Binder design notes: an 80-residue minibinder against a Leptonema illini MarR-family regulator

The target is a transcriptional regulator of the MarR family, a group of bacterial DNA-binding proteins, from Leptonema illini. The sequence used may be one domain of it.

Target sequence: MIELKDFPDRQTIESFRKRFKEMDQSALEAWLALLQISAGLEEDLNRFLLERELQQSRFFILILLMRHPAGMTLSQLARGIGVSNPTMTGLVSRMERDGYVHRRDSPHSRREALVSITQEGNLLMEKTLPAHYKRISAIFSEMSKAERTQLQGLLKKIAVA

Starting design: SDFFAGLTDEELFRIVEFIAEYYLGEIHGLTEFEIDNFLEWVFIDGEFDEALEEMSSFDELFSFLYEKMEEFLEMLRARQ

Predicted structure:
Amino acid sequence: MIELKDFPDRQTIESFRKRFKEMDQSALEAWLALLQISAGLEEDLNRFLLERELQQSRFFILILLMRHPAGMTLSQLARGIGVSNPTMTGLVSRMERDGYVHRRDSPHSRREALVSITQEGNLLMEKTLPAHYKRISAIFSEMSKAERTQLQGLLKKIAVA
Amino acid sequence: SDFFAGLTDEELFRIVEFIAEYYLGEIHGLTEFEIDNFLEWVFIDGEFDEALEEMSSFDELFSFLYEKMEEFLEMLRARQ
Repeated sequence: MIELKDFPDRQTIESFRKRFKEMDQSALEAWLALLQISAGLEEDLNRFLLERELQQSRFFILILLMRHPAGMTLSQLARGIGVSNPTMTGLVSRMERDGYVHRRDSPHSRREALVSITQEGNLLMEKTLPAHYKRISAIFSEMSKAERTQLQGLLKKIAVA
Repeated sequence: SDFFAGLTDEELFRIVEFIAEYYLGEIHGLTEFEIDNFLEWVFIDGEFDEALEEMSSFDELFSFLYEKMEEFLEMLRARQ
């Protein structure tokens, strides 16, 4: 995936605005700011997980399974993190070998097994989540709760197809 | 494509896993953790699903995986 790292300064944007009447400078600046922050948040999460030798896919799979203690099907998990069914089957198979999840027959479906978190998986997340939540809190520490709510409202107005 | 329609998802994963464990593990000496990182990367970021749609033979699967394993080895060298 290609990522823009050299963001234009204001002088460059203003020069292009004179050439290109279609440019809405405030919209472009907001778009660039969101791209920059999104990349920074992703890098921060990856660094956090790397320090704990935990793959991002495993981290999110375990979070989903903690929310659904009765278990989730492979298809539900795949939709939950945005991957294909073959990909999820592979990820779950490796996590089961490592003892973090367990597959069992579904009492309500003969077509798909249910995946649930194991005690080992829960223990891993009990050690990981407190630091994860503290890290997120620190990222937003310069914003009040009211400002965070306003941010969420503004972000909902952004139309991305 | 429908070429892989006769395989379960589990069977397809086992083939991919076997190739990766042999080439990265036995030949290049990577650890189980590094092999797991490769498998996650190729499945999520390595265009595996798109490539599967276009593949019509196991030779194409092997060529795709070989290319991705070489990319991964390059990425590991760049980190050092």

Structures and binding changes alike are computed, read from how a structure prediction model rates the interface, and nothing here is measured in the lab.

The starting design sits on the target with two helices and touches it lightly with a third. On helix 1, the binder's Glu10, Glu17 and Glu21 form salt bridges with a basic patch on the target (Arg94, Arg97, Arg103), while Asp9 and Phe13 pack beside them. Helix 2 runs from Glu32, near Arg94, past Phe33, Asn37 and Glu40, which meet the target's loop at Glu53 to Ser57, to Phe43 on Thr87. Asp49, on helix 3, hydrogen-bonds to Ser84. Each design below changes the running best, and its swaps carry forward only if it becomes the new running best.

1. Asp36Thr. The binder's Asp36, on helix 2, forms salt bridges with the target's Arg58 and Arg94 but also sits near Asp98, a like charge. Predicted classification: affinity-neutral. The running best stays as it was. The model does not settle on a placement for Thr36. Losing both the attraction and the repulsion may roughly balance out.

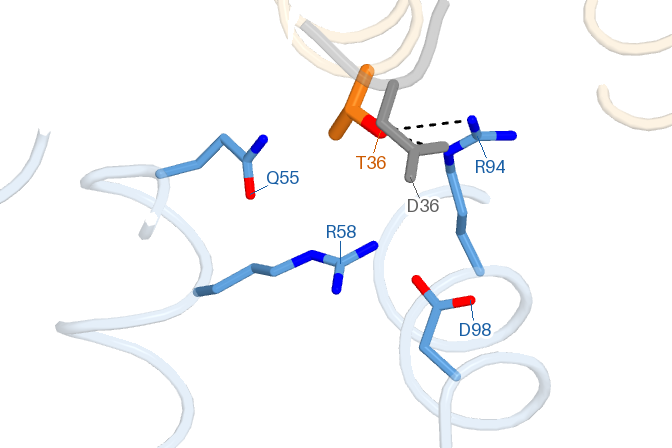
Asp36Thr on the binder, old side chain gray and new one orange, with the target's Gln55, Arg58, Arg94 and Asp98 in blue. In every panel, a dashed line is a polar contact in that particular model; only those that persist from model to model count as bonds in the text.

2. Phe33Tyr/Ile44Asn. Both are on helix 2. Phe33 packs on the target's Glu53 and Gln55; Ile44 lightly touches Ser57, Val83, Thr87 and Leu91. The variant shows reduced predicted binding to the target, and is dropped. Neither new side chain is placed with confidence. A polar Asn in place of a greasy Ile may be part of the cost, but the two swaps cannot be separated.

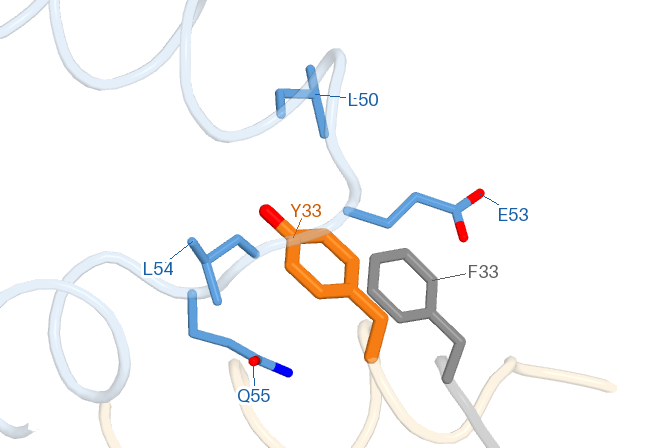
Phe33Tyr on the binder, near the target's Leu50, Glu53, Leu54 and Gln55.

3. Glu10Arg/Ile35Val/Ile44Gln. Glu10, on helix 1, forms a salt bridge with the target's Arg103. On helix 2, Ile35 grazes Arg94 and Ile44 makes the light contacts described above. Seemingly, the variant's predicted affinity is lower than that of the running best, which stays. The new contacts are unclear. Arg10 would bring positive charge towards a positive Arg103, a likely contributor among the three.

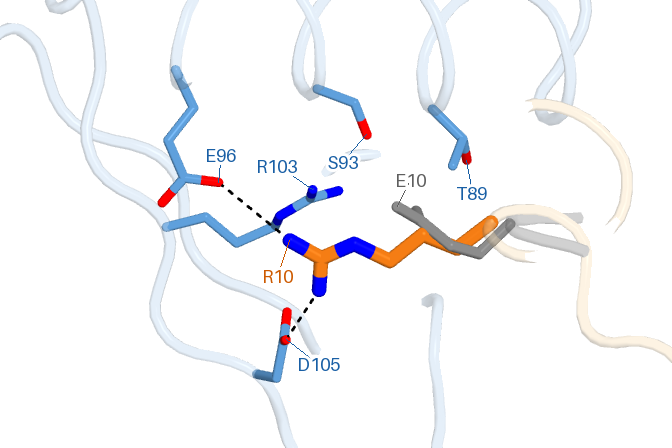
Glu10Arg on the binder, near the target's Thr89, Ser93, Glu96, Arg103 and Asp105.

4. Phe33Gln/Ile35Met/Phe43Gln. All three are on helix 2: Phe33 packs on Glu53 and Gln55, Ile35 grazes Arg94, and Phe43 packs on Thr87. Predicted classification: affinity-reducing. The design is set aside. The model gives no trustworthy position for any of the new side chains. Two aromatic rings are lost at once, which probably matters, though the share of each is unknown.

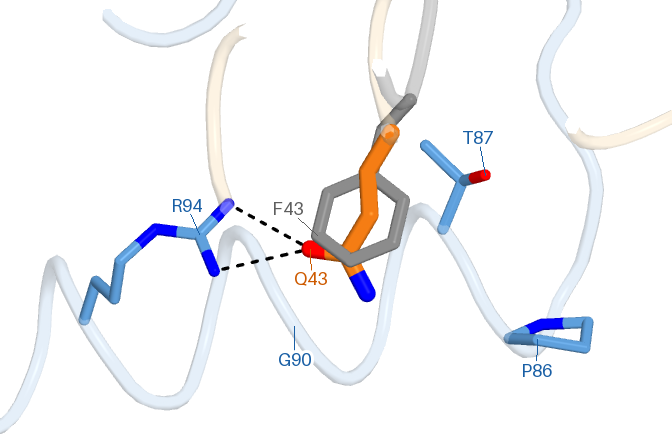
Phe43Gln on the binder, near the target's Pro86, Thr87, Gly90 and Arg94.

5. Thr31Ser/Asp36Thr/Glu40Asp. Thr31, in the loop before helix 2, has no steady target contact. Asp36 has the mixed charge contacts seen in design 1. Glu40 packs on Gln55 and Ser57 and hydrogen-bonds to Ser57 and to the backbone of Gln56 and Ser57. The variant shows improved predicted binding and becomes the running best, with all three swaps kept. Thr36 now packs on Gln55 and Arg94 and hydrogen-bonds to Arg94; Asp40 keeps a hydrogen bond to Ser57; Glu17 no longer packs on Arg94. Asp36Thr alone was neutral, so the gain probably needs one or both of the other swaps.

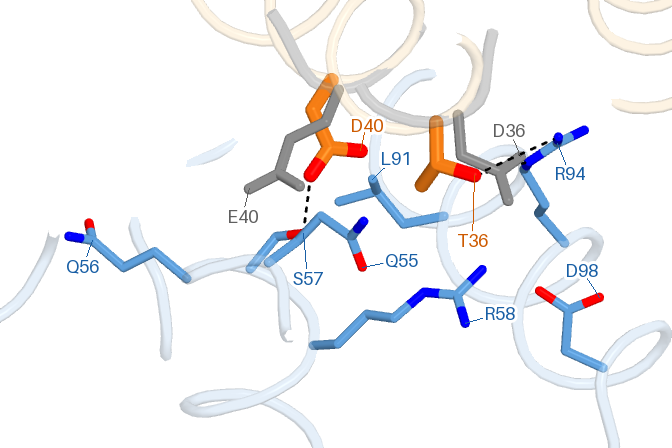
Asp36Thr and Glu40Asp on the binder, near the target's Gln55, Gln56, Ser57, Arg58, Leu91, Arg94 and Asp98.

6. Asn37Ser. Asn37, on helix 2, hydrogen-bonds to the target's Gln55. Seemingly, the variant's predicted affinity is higher than that of the running best, so Ser37 is kept. Ser37 itself only skims Gln55, while the backbone of Phe33 gains a hydrogen bond to that same residue. The smaller side chain may let the helix settle differently, but the contacts explain the gain only in part.

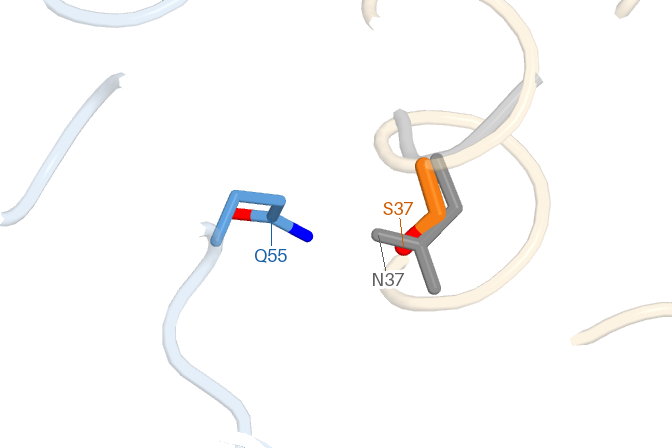
Asn37Ser on the binder, near the target's Gln55.

7. Arg14Tyr/Glu21Asp/Glu32Trp. On helix 1, Arg14 hydrogen-bonds to Ser93 and Glu21 forms salt bridges with Arg94 and Arg97. Glu32, on helix 2, pairs with the same two arginines. Predicted classification: affinity-reducing. None of the swaps is kept. Tyr14 finds no steady contact, Asp21 holds only Arg94, and Trp32 packs on Arg94 and Asp98 with a hydrogen bond to Asp98. Phe13 moves from Arg94 to Pro86, and Phe43 loses Thr87. Trp carries no charge to pair with the arginines, a plausible part of the loss.

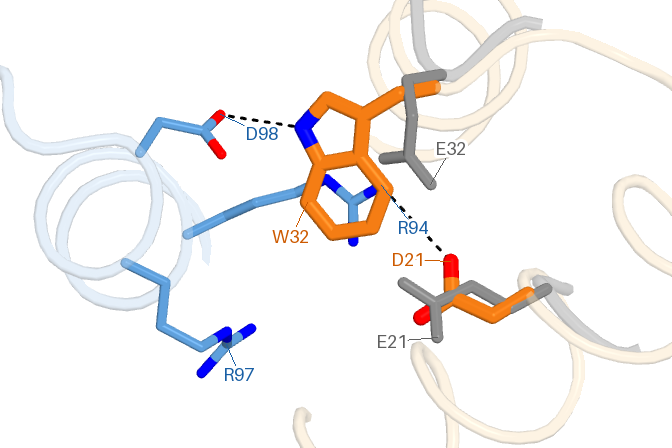
Glu32Trp and Glu21Asp on the binder, near the target's Arg94, Arg97 and Asp98.

8. Asp40Glu/Asp49Arg. Asp40, on helix 2, packs on Gln55 and hydrogen-bonds to Ser57. Asp49, on helix 3, hydrogen-bonds to Ser84. The variant shows strongly reduced predicted binding, and the running best stands. No reliable new contacts can be read. Arg49 reverses a charge and is much larger than Asp, but the drop cannot be assigned to either swap.

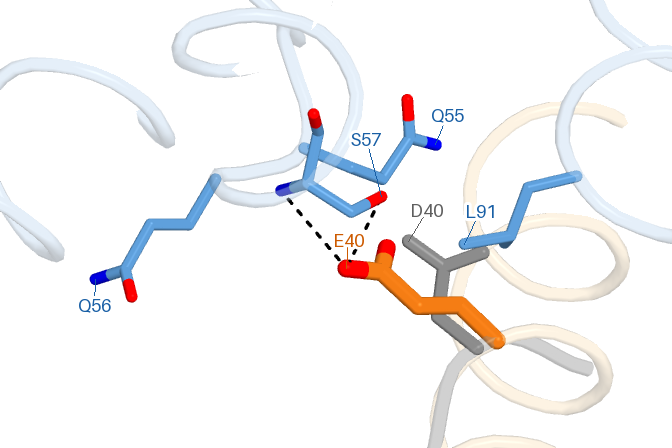
Asp40Glu on the binder, near the target's Gln55, Gln56, Ser57 and Leu91.

9. Phe43Tyr/Asp49Pro. Phe43 packs on Thr87 and hydrogen-bonds to it through its backbone; Asp49 hydrogen-bonds to Ser84. Seemingly, the variant's predicted affinity is higher than that of the running best, and both swaps are kept. Tyr43 still packs on Thr87, without the backbone bond, and Pro49 just reaches Thr87. Phe13 adds packing on Ser93, while Arg14 loses its bond there and Ile44 its packing on Val83. Tyr keeps an aromatic ring on Thr87, which likely helps the swap to be tolerated; which change brings the gain is open.

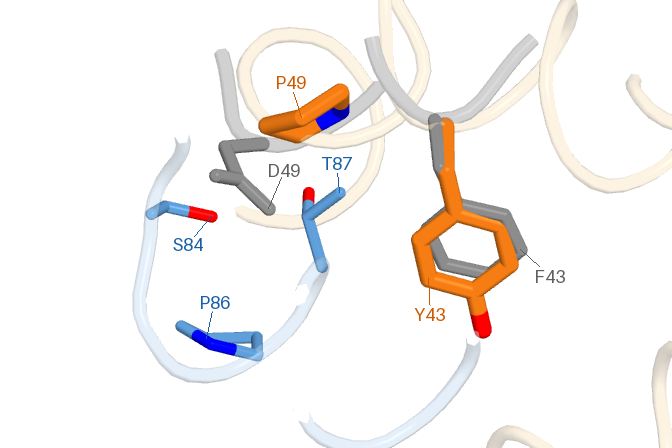
Phe43Tyr and Asp49Pro on the binder, near the target's Ser84, Pro86 and Thr87.

10. Glu32Ser/Val42Leu/Ile44Val. All are on helix 2. Glu32 forms salt bridges with Arg94 and Arg97, Val42 has no steady target contact, and Ile44 lightly touches Ser57, Val83 and Thr87. Predicted classification: strongly affinity-reducing. The design is discarded. The new side chains are not confidently placed. Ser32 cannot replace the lost negative charge, a probable factor within the trio.

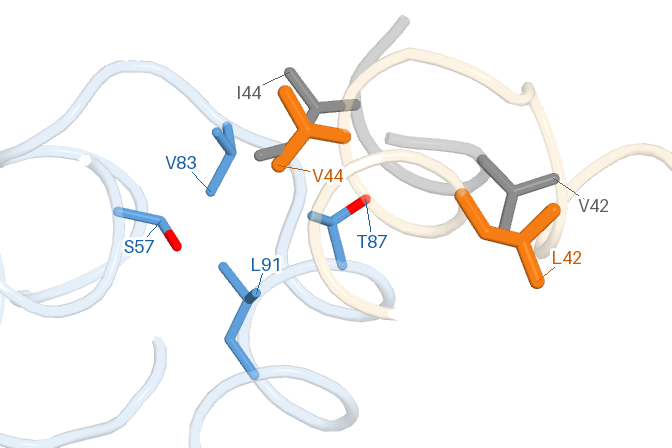
Ile44Val and Val42Leu on the binder, near the target's Ser57, Val83, Thr87 and Leu91.

11. Glu17Asp/Ser37Phe/Tyr43Thr. Glu17, on helix 1, forms salt bridges with Arg94 and Arg97. On helix 2, Ser37 hydrogen-bonds to Gln55 in the current model and Tyr43 packs on Thr87. The variant shows far weaker predicted binding, and nothing carries over. Its interface is too uncertain to read. Thr43 gives up the aromatic ring, which fits a loss, but the other two swaps may contribute as much.

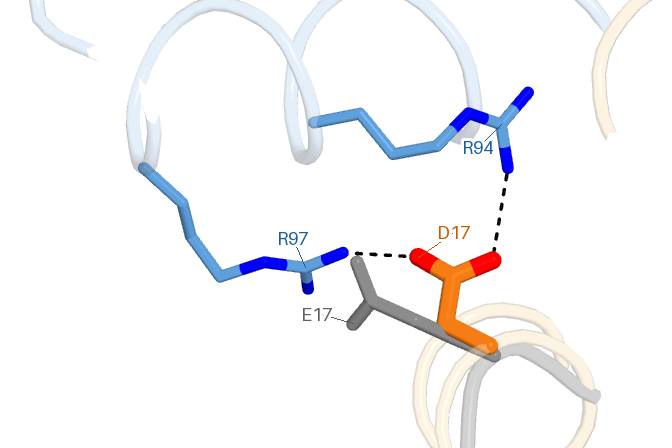
Glu17Asp on the binder, near the target's Arg94 and Arg97.

12. Leu39Gly/Ile44Val. Both are on helix 2: Leu39 packs on Arg94, and Ile44 has its light contacts with Ser57, Val83 and Thr87. Seemingly, the variant's predicted affinity is lower than that of the running best, which remains. Gly39 scarcely meets Arg94, while Val44 packs on Leu91. Asp9 loses Pro86 and Thr89, and Glu10 loses a hydrogen bond to Ser93. New contacts, including an Asp40 salt bridge with Arg58, do not make up for this. Gly has no side chain to cover Arg94, perhaps part of the cost.

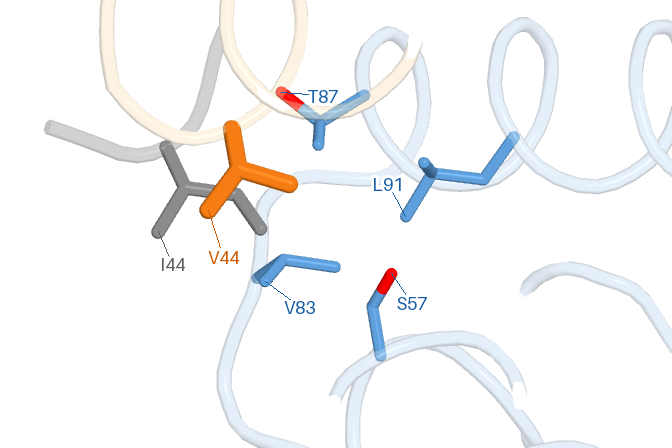
Ile44Val on the binder, near the target's Ser57, Val83, Thr87 and Leu91.

13. Asp9Lys/Ser37Thr/Leu39Ser. Asp9, on helix 1, packs on Pro86 and Thr89; Ser37 hydrogen-bonds to Gln55; Leu39 packs on Arg94. Predicted classification: strongly affinity-reducing. All three swaps are dropped. The model cannot say where the new side chains go. Ser39 is smaller and more polar than Leu, a possible reason, but the blame stays shared.

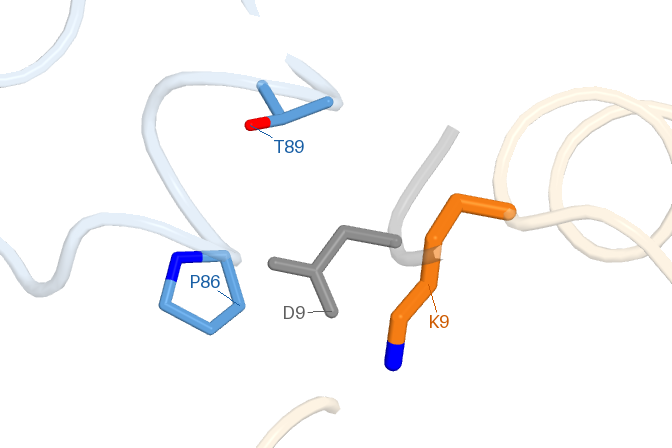
Asp9Lys on the binder, near the target's Pro86 and Thr89.

14. Glu10Gln/Glu21Pro/Phe33Glu. Glu10 pairs with Arg103 and also packs on and hydrogen-bonds to Ser93. Glu21 pairs with Arg94 and Arg97. Phe33 packs on Leu50, Glu53, Leu54 and Gln55, with a backbone hydrogen bond to Gln55. The variant shows greatly reduced predicted binding, and the running best holds. No new contact is dependable. Gln10 and Pro21 both remove negative charge facing arginines, a likely contributor alongside the loss of the Phe33 ring.

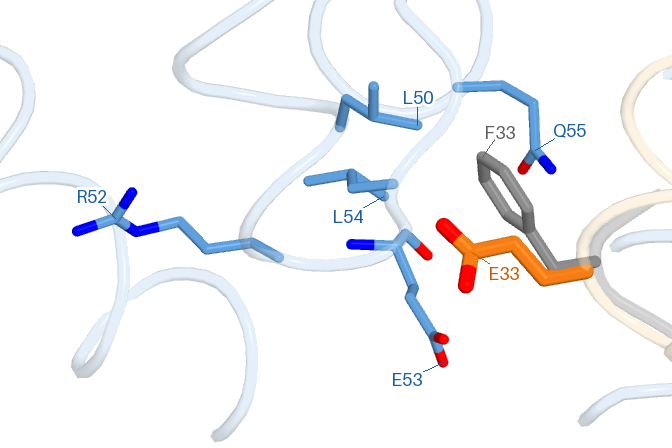
Phe33Glu on the binder, laid onto the earlier design's pose, near the target's Leu50, Arg52, Glu53, Leu54 and Gln55.

15. Ile44Val. This swap, on helix 2, is now tested alone; Ile44 lightly touches Ser57, Val83 and Thr87. Seemingly, the variant's predicted affinity is lower than that of the running best, so Ile44 stays. Val44 only brushes Thr87 and Leu91, with Ser57 and Val83 out of reach. The smaller side chain probably covers less of this surface.

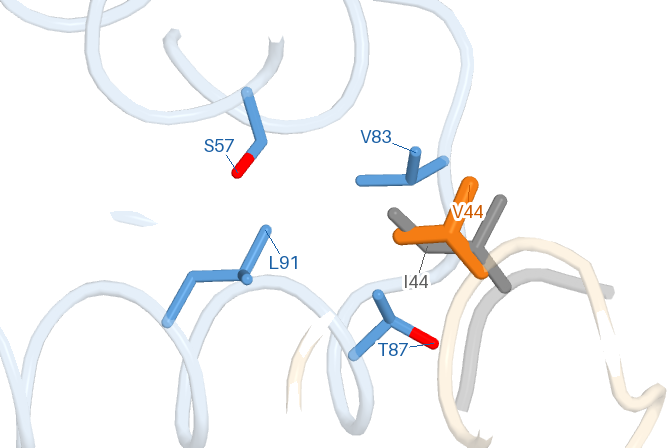
Ile44Val alone on the binder, near the target's Ser57, Val83, Thr87 and Leu91.

16. Leu52Val. Leu52, on helix 3, has no steady target contact. Predicted classification: affinity-enhancing. Val52 is kept in the new running best. It does not touch the target either, but Ile44 now packs on Val83 and Pro49 on Pro86. The effect is therefore presumably indirect, and the contacts do not show how it arises.

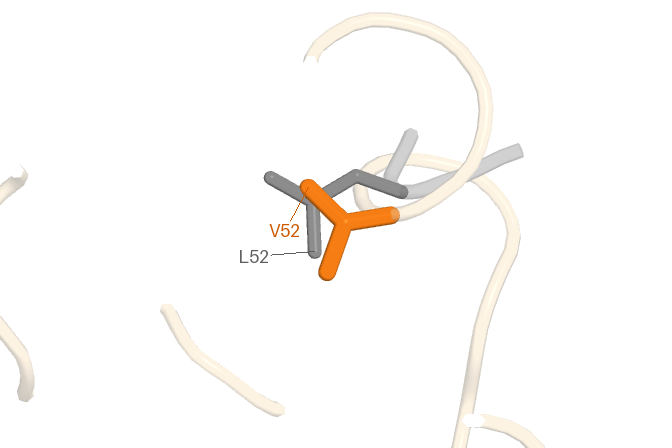
Leu52Val on the binder, with no target residue close enough to be drawn.

17. Phe48Leu. Phe48, also on helix 3, has no steady target contact. The variant shows essentially unchanged predicted binding to the target, and Phe48 stays. Leu48 makes no contact of its own. Ile44 trades Val83 for Leu91, Glu50 gains a hydrogen bond to Ser84, and Thr36 stops packing on Arg94. These gains and losses may offset one another.

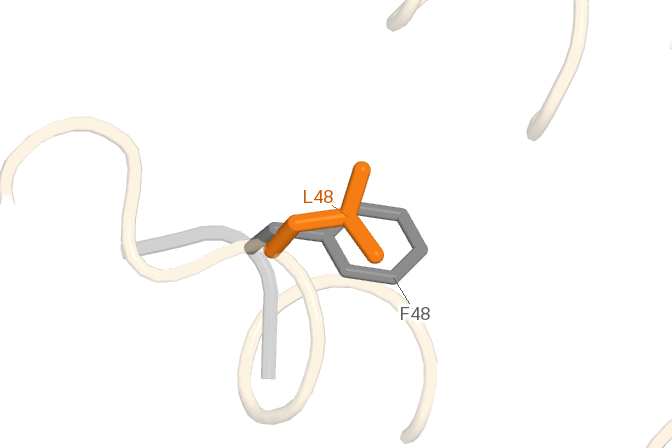
Phe48Leu on the binder, with no target residue close enough to be drawn.

The overall best is design 16, which carries Thr31Ser, Asp36Thr, Asn37Ser, Glu40Asp, Phe43Tyr, Asp49Pro and Leu52Val. Its predicted binding is far better than the starting design's, and its modelled interface is confident.

Final design: SDFFAGLTDEELFRIVEFIAEYYLGEIHGLSEFEITSFLDWVYIDGEFPEAVEEMSSFDELFSFLYEKMEEFLEMLRARQ

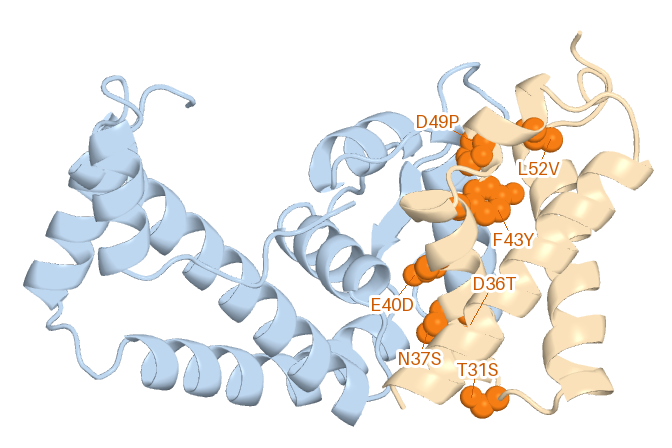
The whole final complex, target pale blue and binder pale orange, with the side chains that differ from the start as orange spheres.

What this target wants from a binder

The predictions favor negative charge facing the target's Arg94, Arg97 and Arg103. Glu10, Glu17, Glu21 and Glu32 supply it, and every design that changes one of them is predicted to bind less well, though always alongside other swaps. Keep these as Glu, and avoid positive, neutral or proline replacements.

Position 33 favors Phe against the loop around Glu53 to Gln55; Tyr, Gln and Glu all appear in weaker designs, again in combinations. Position 43 favors an aromatic side chain on Thr87: Tyr is in the final design, while Gln and Thr appear in losing sets. Position 44 favors Ile, and here the evidence is cleanest, since Val alone is predicted to cost affinity. Leu39, which covers Arg94, is best left as a large greasy residue, with less certainty.

Near Gln55 and Ser57, small polar or short acidic side chains suit helix 2: Thr36, Ser37 and Asp40. Only Ser37 is shown to help by itself. At position 49, Pro is in a favored pair and Arg in a strongly disfavored one, so a large positive residue looks risky there. Finally, Leu52Val suggests that positions away from the interface deserve testing too, one at a time where possible.